The starting design is a 115-residue nanobody set against a predicted transcriptional regulator from Alcaligenaceae, possibly a single domain of it. Its CDR2 loop rests on the target's helices, while CDR3 runs alongside the target's C-terminal tail.

The target: MTKMVYSIGDLKELIGLSKWTVYDLIKKGEFPRPVQLSTNRVGWRDADVRRWLDERPQTTETLPS

The starting nanobody: QLQLVESGGGLVQAGGSMRLSCAASRNISDYMVGWHRQAPGKQRELVAKILSLYIKYADSVKGRFTISRDNTKNTVYLQMNSLKVEDTAVYYCAAGLYYTTGAYWGQGTQVTVSS

This is the structural model for those sequences.
């Protein structure tokens, strides 16, 4: 799916992130913050989500197998 | 804790096709899995990566390569069509959790495209 702005449900469908995980990552500064769509509604811009995904995983470290 | 084993590489003539496999030692459905390649004297570059419905390709392979996965076999594939001599490289599989740092890497598989 492709949208200009994603809901929290859309993020789960696209990349499998639960609401809980998304907000935990935002708290840690590790996921883009949403934009306000209306008084009680937020969403994530497609460009912000794709930029974040383009940078994943952070590969400067090789993990031991 | 996660082992990745690439297979399917070898010698192929330009214009031909080849499929690479990356077999993981356990479930990798939560991982961003990517194929990278390194030609002699060049830096390793991303070829394609996949997480759930998200897929990204390097511009140089768009339309020719297709990444896919089979979660029942813990395996990610790279179908390479219309191969060119410049696709010659060692191809590496890498997997990382998209919300942590670091990645696991396979040992690599050689792909050689002859004209």
């Amino acid at each position: 799916m492709t949208k200009m702005v994603y809901s929290i449900g859309d993020l789960k469908e696209l990349i499998g992130l639960s609401k809980w995980t998304v907000y935990d990552l935002i708290k840690k500064g590790e996921f883009p913050r949403p934009v306000q769509l209306s008084t009680n509604r937020v969403g994530w811009r497609d460009a912000d989500v794709r930029r974040w995904l383009d940078e994943r995983p952070q590969t400067t470290e090789t993990l031991p197998s | 804790q996660l082992q990745l084993v690439e297979s399917g590489g070898g010698l192929v003539q330009a214009g031909g096709s080849m499929r690479l496999s990356c077999a993981a030692s356990r479930n990798i459905s939560d991982y961003m899995v990517g194929w990278h390649r390194q030609a002699p004297g060049k830096q390793r570059e991303l070829v394609a990566k996949i997480l759930s419905l998200y897929i990204k390709y390097a511009d140089s392979v768009k339309g020719r390569f297709t990444i896919s996965r089979d979660n029942t076999k813990n395996t990610v594939y790279l179908q390479m069509n219309s191969l060119k001599v410049e696709d010659t490289a060692v191809y590496y599989c890498a997997a990382g959790l998209y919300y942590t740092t670091g990645a696991y890497w396979g040992q690599g598989t050689q792909v050689t495209v002859s004209s």

Nothing here is measured in a lab: every structure and outcome is a computed prediction. Numbering is sequential along each chain and follows no antibody scheme.

In CDR2, Leu51, Ser52 and Leu53 cover the target's Glu13 to Ile15, while Lys49, Tyr54 and Lys56 make polar contacts around its Asp54. Met32 of CDR1 lies against target Arg56 and Pro57. In CDR3, Tyr98 reaches target Leu17, Trp52 and Arg56, and Gly102 and Ala103 pair with the tail's backbone. Each trial edits the incumbent, the best design so far.

Do Leu97 to Tyr and Tyr99 to Glu improve the fit to the target? No, predicted binding is far worse. In the incumbent's CDR3, Leu97 only grazes target Pro57 and Tyr99 has no lasting partner, yet the variant cannot be placed on the target reliably. Extra bulk or a new charge may disturb the loop, but the two effects cannot be separated.

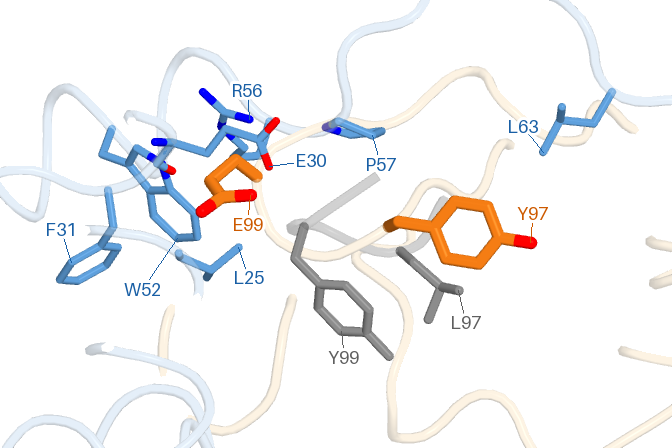
Leu97 to Tyr and Tyr99 to Glu, overlaid on the incumbent's pose, with old side chains gray, new ones orange, and target Leu25, Glu30, Phe31, Trp52, Arg56, Pro57 and Leu63 blue. Dashes in these pictures mark polar contacts in a single prediction; some don't hold up in repeat predictions, and the text doesn't count them.

Does Leu51 to Met improve or worsen binding? It worsens it, according to the prediction. The binder's Leu51 sits against target Ile15, and with methionine there is no dependable pose. Both side chains are hydrophobic, so shape probably matters: branched leucine may fit this spot better than a longer, more flexible chain.

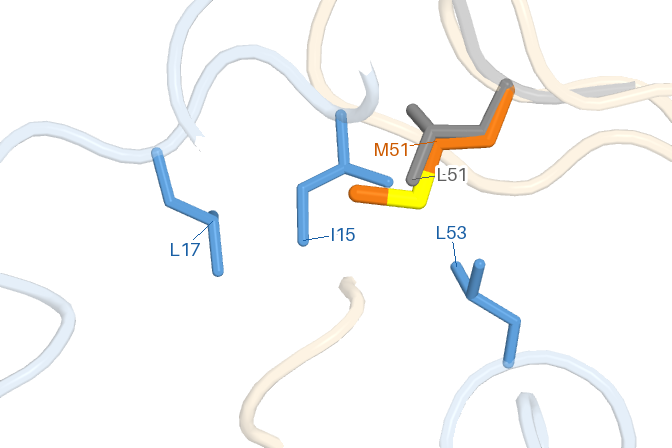
Leu51 to Met, with target Ile15, Leu17 and Leu53.

What is the verdict on Met32 to Ile with Gly96 to Phe: tighter, looser or the same? Much looser, as modelled. Met32 leans on target Arg56 and Pro57, and Gly96 just brushes that proline. The variant's placement is uncertain. Isoleucine may lack methionine's reach, or a phenyl ring may find no room where glycine sits.

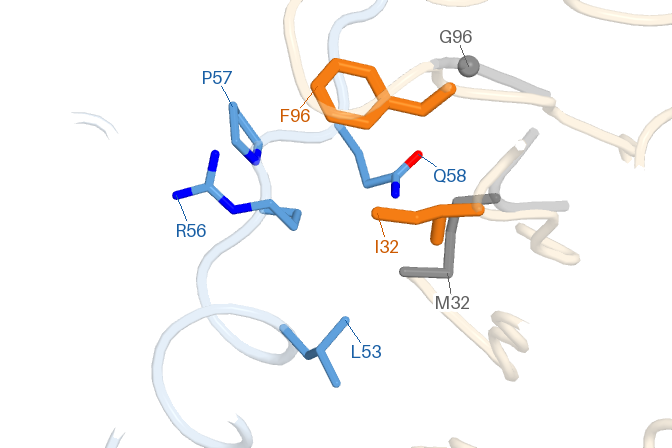
Met32 to Ile and Gly96 to Phe, with target Leu53, Arg56, Pro57 and Gln58.

Is the Ser52 to Val variant worse at binding than the incumbent? No, it is predicted to be far better, and it becomes the incumbent. Serine hydrogen bonds to the backbone of target Leu14 and touches Ile15. Valine gives up that bond and nestles against both residues, while elsewhere the binder's Thr101 eases away from target Gln58. Covering two greasy side chains is probably worth more here than a hydrogen bond that water could also supply.

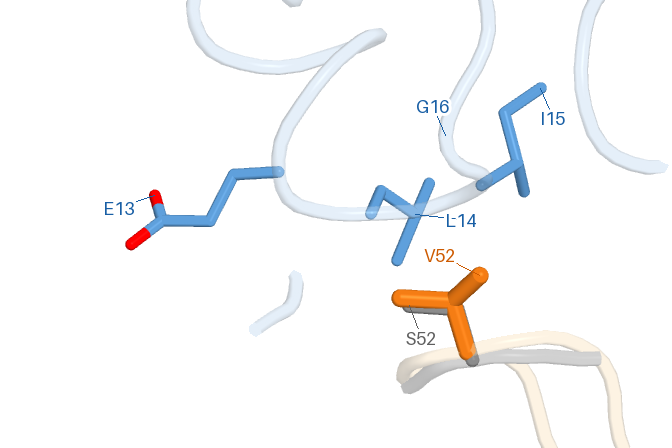
Ser52 to Val, with target Glu13, Leu14, Ile15 and Gly16.

Do Lys49 to Asp and Tyr104 to Lys make this a better binder? No, the prediction is a much worse one, with no trustworthy pose. Lys49 donates hydrogen bonds to the backbone of target Leu53, Asp54 and Arg56, at the end of a helix, a job that short, negative aspartate cannot do. Tyr104 lays its ring along target Leu63, Pro64 and Ser65. Either loss could account for the drop.

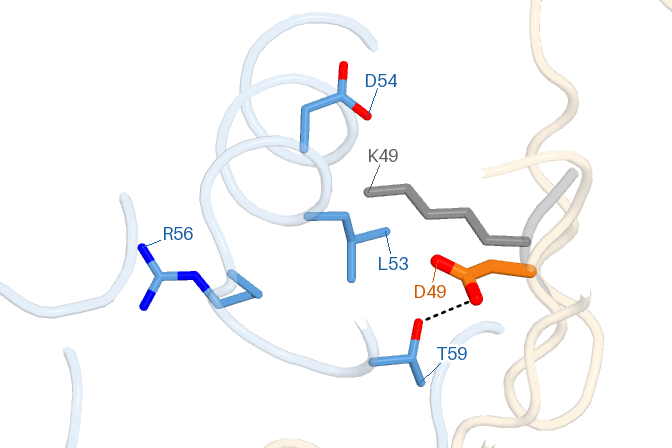
Lys49 to Asp, with target Leu53, Asp54, Arg56 and Thr59.

Do Tyr54 to Trp and Thr101 to Arg improve complementarity at the interface? No, computed binding is about the same, so neither is carried forward. Tryptophan keeps tyrosine's contact with target Leu53 and adds Leu14, but loses the hydrogen bond to Asp54. Where Thr101 skims target Gln58 and Glu61, Arg101 hydrogen bonds to Gln58 and, through its backbone, to Thr59. The gains and losses may cancel, or may all be small.

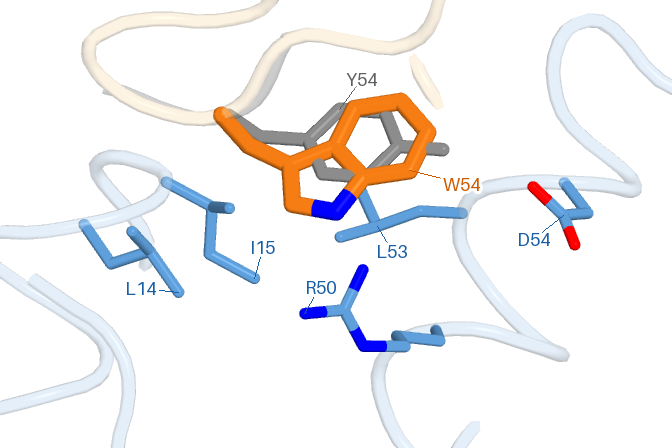
Tyr54 to Trp, with target Leu14, Ile15, Arg50, Leu53 and Asp54.

Does Thr101 to Arg alone help or hurt binding? Neither: it looks neutral in the prediction, and the incumbent stays. Like threonine, the arginine makes only glancing contact with target Gln58 and Glu61. Putting a positive charge near a glutamate does not guarantee a salt bridge.

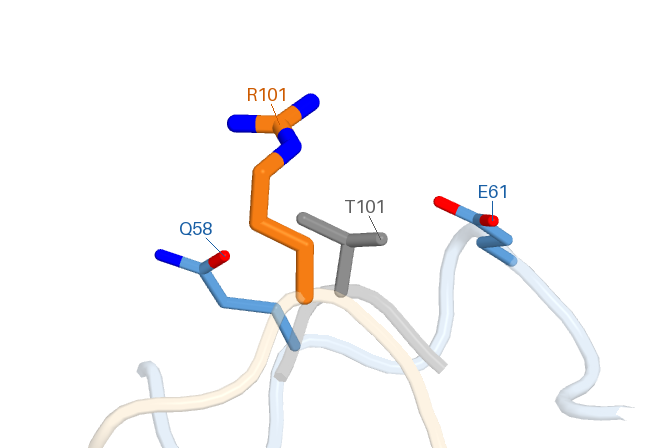
Thr101 to Arg, with target Gln58 and Glu61.

Is binding tighter, looser or the same with Tyr99 to Thr? It is predicted to be looser. Neither side chain holds a steady contact with the target, but further along the loop Ala103 loses its backbone bond to target Glu61, and Tyr104 lets go of target Ser65. The tyrosine may therefore help indirectly, by shaping CDR3.

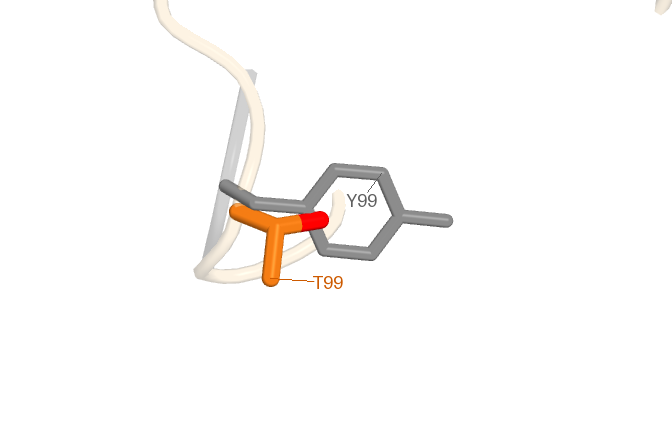
Tyr99 to Thr, with no target residue near enough to draw.

Is the variant with Leu53 to Gln and Tyr54 to Phe worse than the incumbent? Yes, its computed binding is far worse. The binder's Leu53 rests on target Glu13 and Leu14 and pairs with the latter's backbone, while Tyr54 touches the target's own Leu53 and hydrogen bonds to Asp54. The variant has no reliable placement. One edit makes a hydrophobic contact polar and the other removes a bonding hydroxyl, so both are suspects.

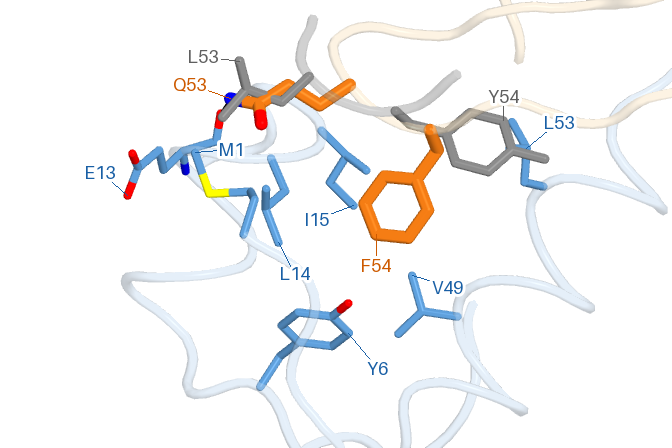
Leu53 to Gln and Tyr54 to Phe, with target Met1, Tyr6, Glu13, Leu14, Ile15, Val49 and Leu53.

Do Tyr98 to Pro and Thr101 to Arg make a better binder? Yes, predicted binding improves, and both join Val52 in the new incumbent. Before the edits, Tyr98 covers target Leu17, Thr21, Leu25 and Trp52. Proline keeps only Trp52, and the neighbouring Tyr99 takes over the rest. Arg101 turns threonine's faint contacts into a hydrogen bond with target Gln58 and a salt bridge with Glu61.

Since arginine alone is neutral, the gain seems to need proline, whose rigid backbone may reposition its neighbours. Whether proline would be enough without arginine is unknown.

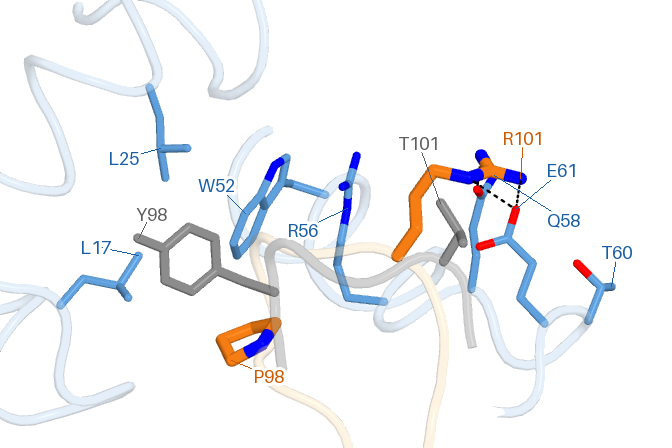
Tyr98 to Pro and Thr101 to Arg, with target Leu17, Leu25, Trp52, Arg56, Gln58, Thr60 and Glu61.

Do Ala103 to Phe and Tyr104 to Pro improve the match between the surfaces? No, modelled binding worsens sharply. Ala103 pairs with the backbone of target Glu61 and Leu63, whereas phenylalanine merely grazes Thr59 and Thr60. Pro104 retains only a trace of tyrosine's contact with the tail, at Leu63. The binder's Trp105 also leaves target Thr62, though its His36 meets Gln58. Together, the edits appear to pull loop and tail out of alignment.

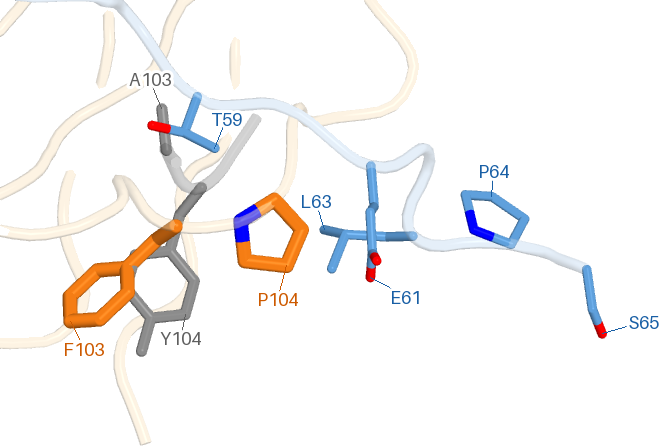
Ala103 to Phe and Tyr104 to Pro, with target Thr59, Glu61, Leu63, Pro64 and Ser65.

Does pairing Leu51 to Ser with Gly96 to Met improve or worsen binding? It greatly worsens predicted binding and leaves the pose in doubt. Small, polar serine is unlikely to replace leucine against target Ile15, and methionine adds bulk where glycine lies close to target Pro57. Either edit, or both, could be responsible.

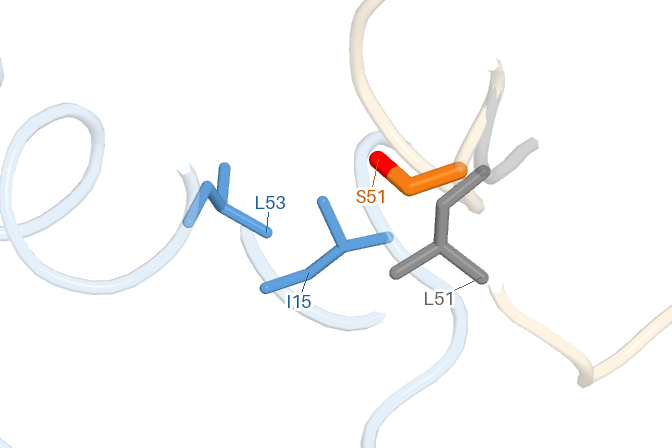
Leu51 to Ser, overlaid on the incumbent's pose, with target Ile15 and Leu53.

What about Leu51 to Phe with Tyr54 to Phe: tighter, looser or the same? Far looser is the prediction, and no convincing complex emerges. A ring at position 51 may be too large for leucine's place beside target Ile15, and Phe54 cannot make tyrosine's hydrogen bond to target Asp54. Trp54 loses that bond too in a neutral variant, so the missing bond may not be the whole explanation.

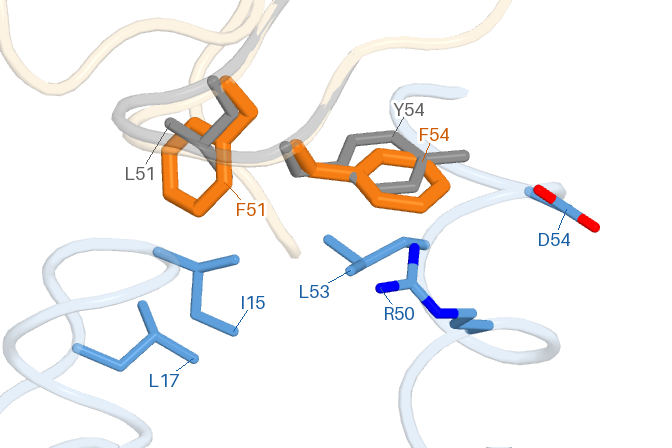
Leu51 to Phe and Tyr54 to Phe, overlaid on the incumbent's pose, with target Ile15, Leu17, Arg50, Leu53 and Asp54.

Does the variant with Ala103 to Ser and Tyr104 to Ile bind worse than the incumbent? Yes, it is expected to. The backbone bonds from position 103 to target Glu61 and Leu63 give way to a light touch on Pro57. Isoleucine finds no stable partner, whereas tyrosine spans target Leu63 to Ser65. Side-chain edits can evidently undo backbone pairing, perhaps because the flat ring helps hold the tail in place.

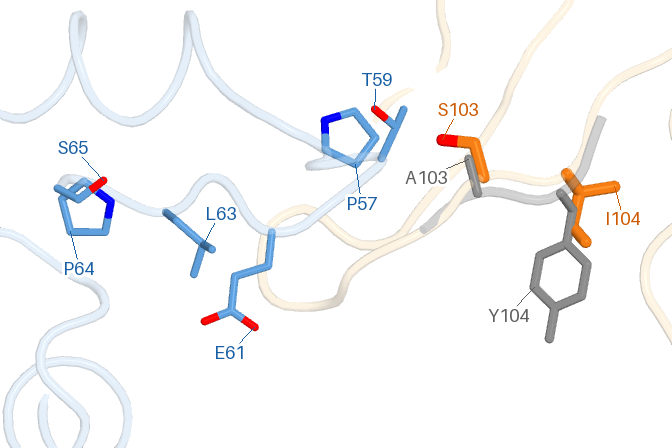
Ala103 to Ser and Tyr104 to Ile, with target Pro57, Thr59, Glu61, Leu63, Pro64 and Ser65.

Does Pro98 to Glu make the nanobody a better binder? No, a far worse one, as computed. Glutamate still touches target Trp52 and adds Leu17, but the binder's Tyr99 loses its own contact with Leu17. The likely costs are a charge pressed against a hydrophobic patch and the loss of proline's restraint on the loop.

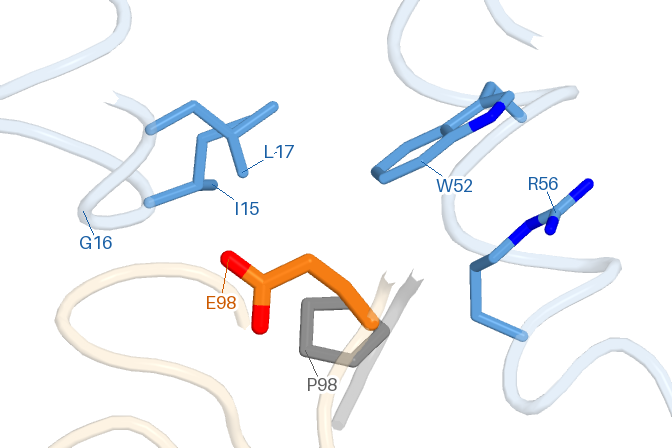
Pro98 to Glu, with target Ile15, Gly16, Leu17, Trp52 and Arg56.

Does Gly102 to Ala improve complementarity with the target? No, predicted binding falls steeply. Glycine's backbone bond to target Gln58 disappears, and alanine touches Leu63 instead. A new bond from the backbone of Pro98 to target Arg56 does not compensate. Even a methyl group may be too much here, either for lack of space or because the loop needs a bend that glycine makes easily.

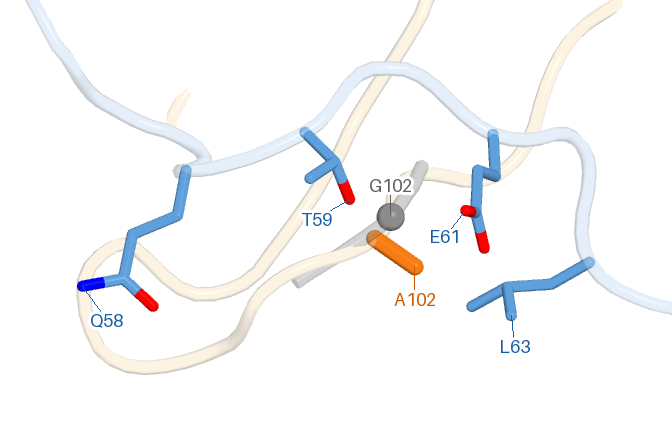
Gly102 to Ala, with target Gln58, Thr59, Glu61 and Leu63.

The best design in the series carries Ser52 to Val, Tyr98 to Pro and Thr101 to Arg. It ranks far above the start in predicted binding, and its interface is modelled with confidence.

Its sequence: QLQLVESGGGLVQAGGSMRLSCAASRNISDYMVGWHRQAPGKQRELVAKILVLYIKYADSVKGRFTISRDNTKNTVYLQMNSLKVEDTAVYYCAAGLPYTRGAYWGQGTQVTVSS

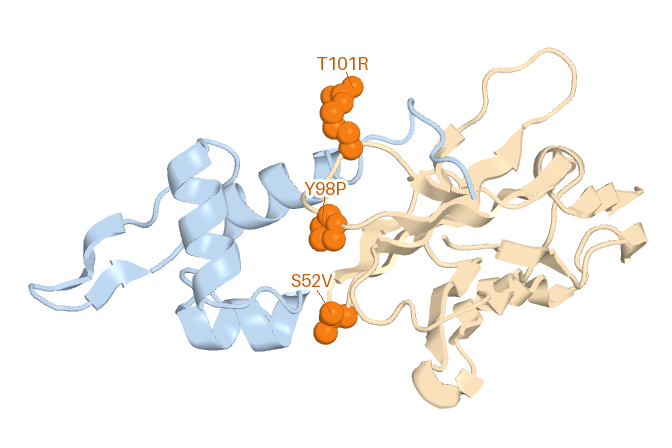
The whole final complex, with the target pale blue, the binder pale orange, and the side chains of Val52, Pro98 and Arg101 as orange spheres.

So what does this target want from a binder? Over its Leu14 and Ile15, the predictions favor branched hydrophobic side chains: Leu51, Val52 and Leu53. Valine far outranks serine at 52, and even methionine falls short at 51. Around target Asp54 to Pro57, the favored design keeps hydrogen bond donors at Lys49 and Tyr54, a salt bridge from Lys56 and packing from Met32, though no trial isolates any of these.

In CDR3, the predictions favor Pro98 against target Trp52, with an aromatic Tyr99 over Leu17, Thr21 and Leu25. Arg101 forms its salt bridge to target Glu61 in that setting but offers no gain alone. Along the tail, they favor Gly102 and a small Ala103 for backbone pairing, followed by the rings of Tyr104 and Trp105. They argue against a negative charge at 98, even a small side chain at 102 and, from paired edits only, bulk at 96 or changes that break the pairing at 103 and 104.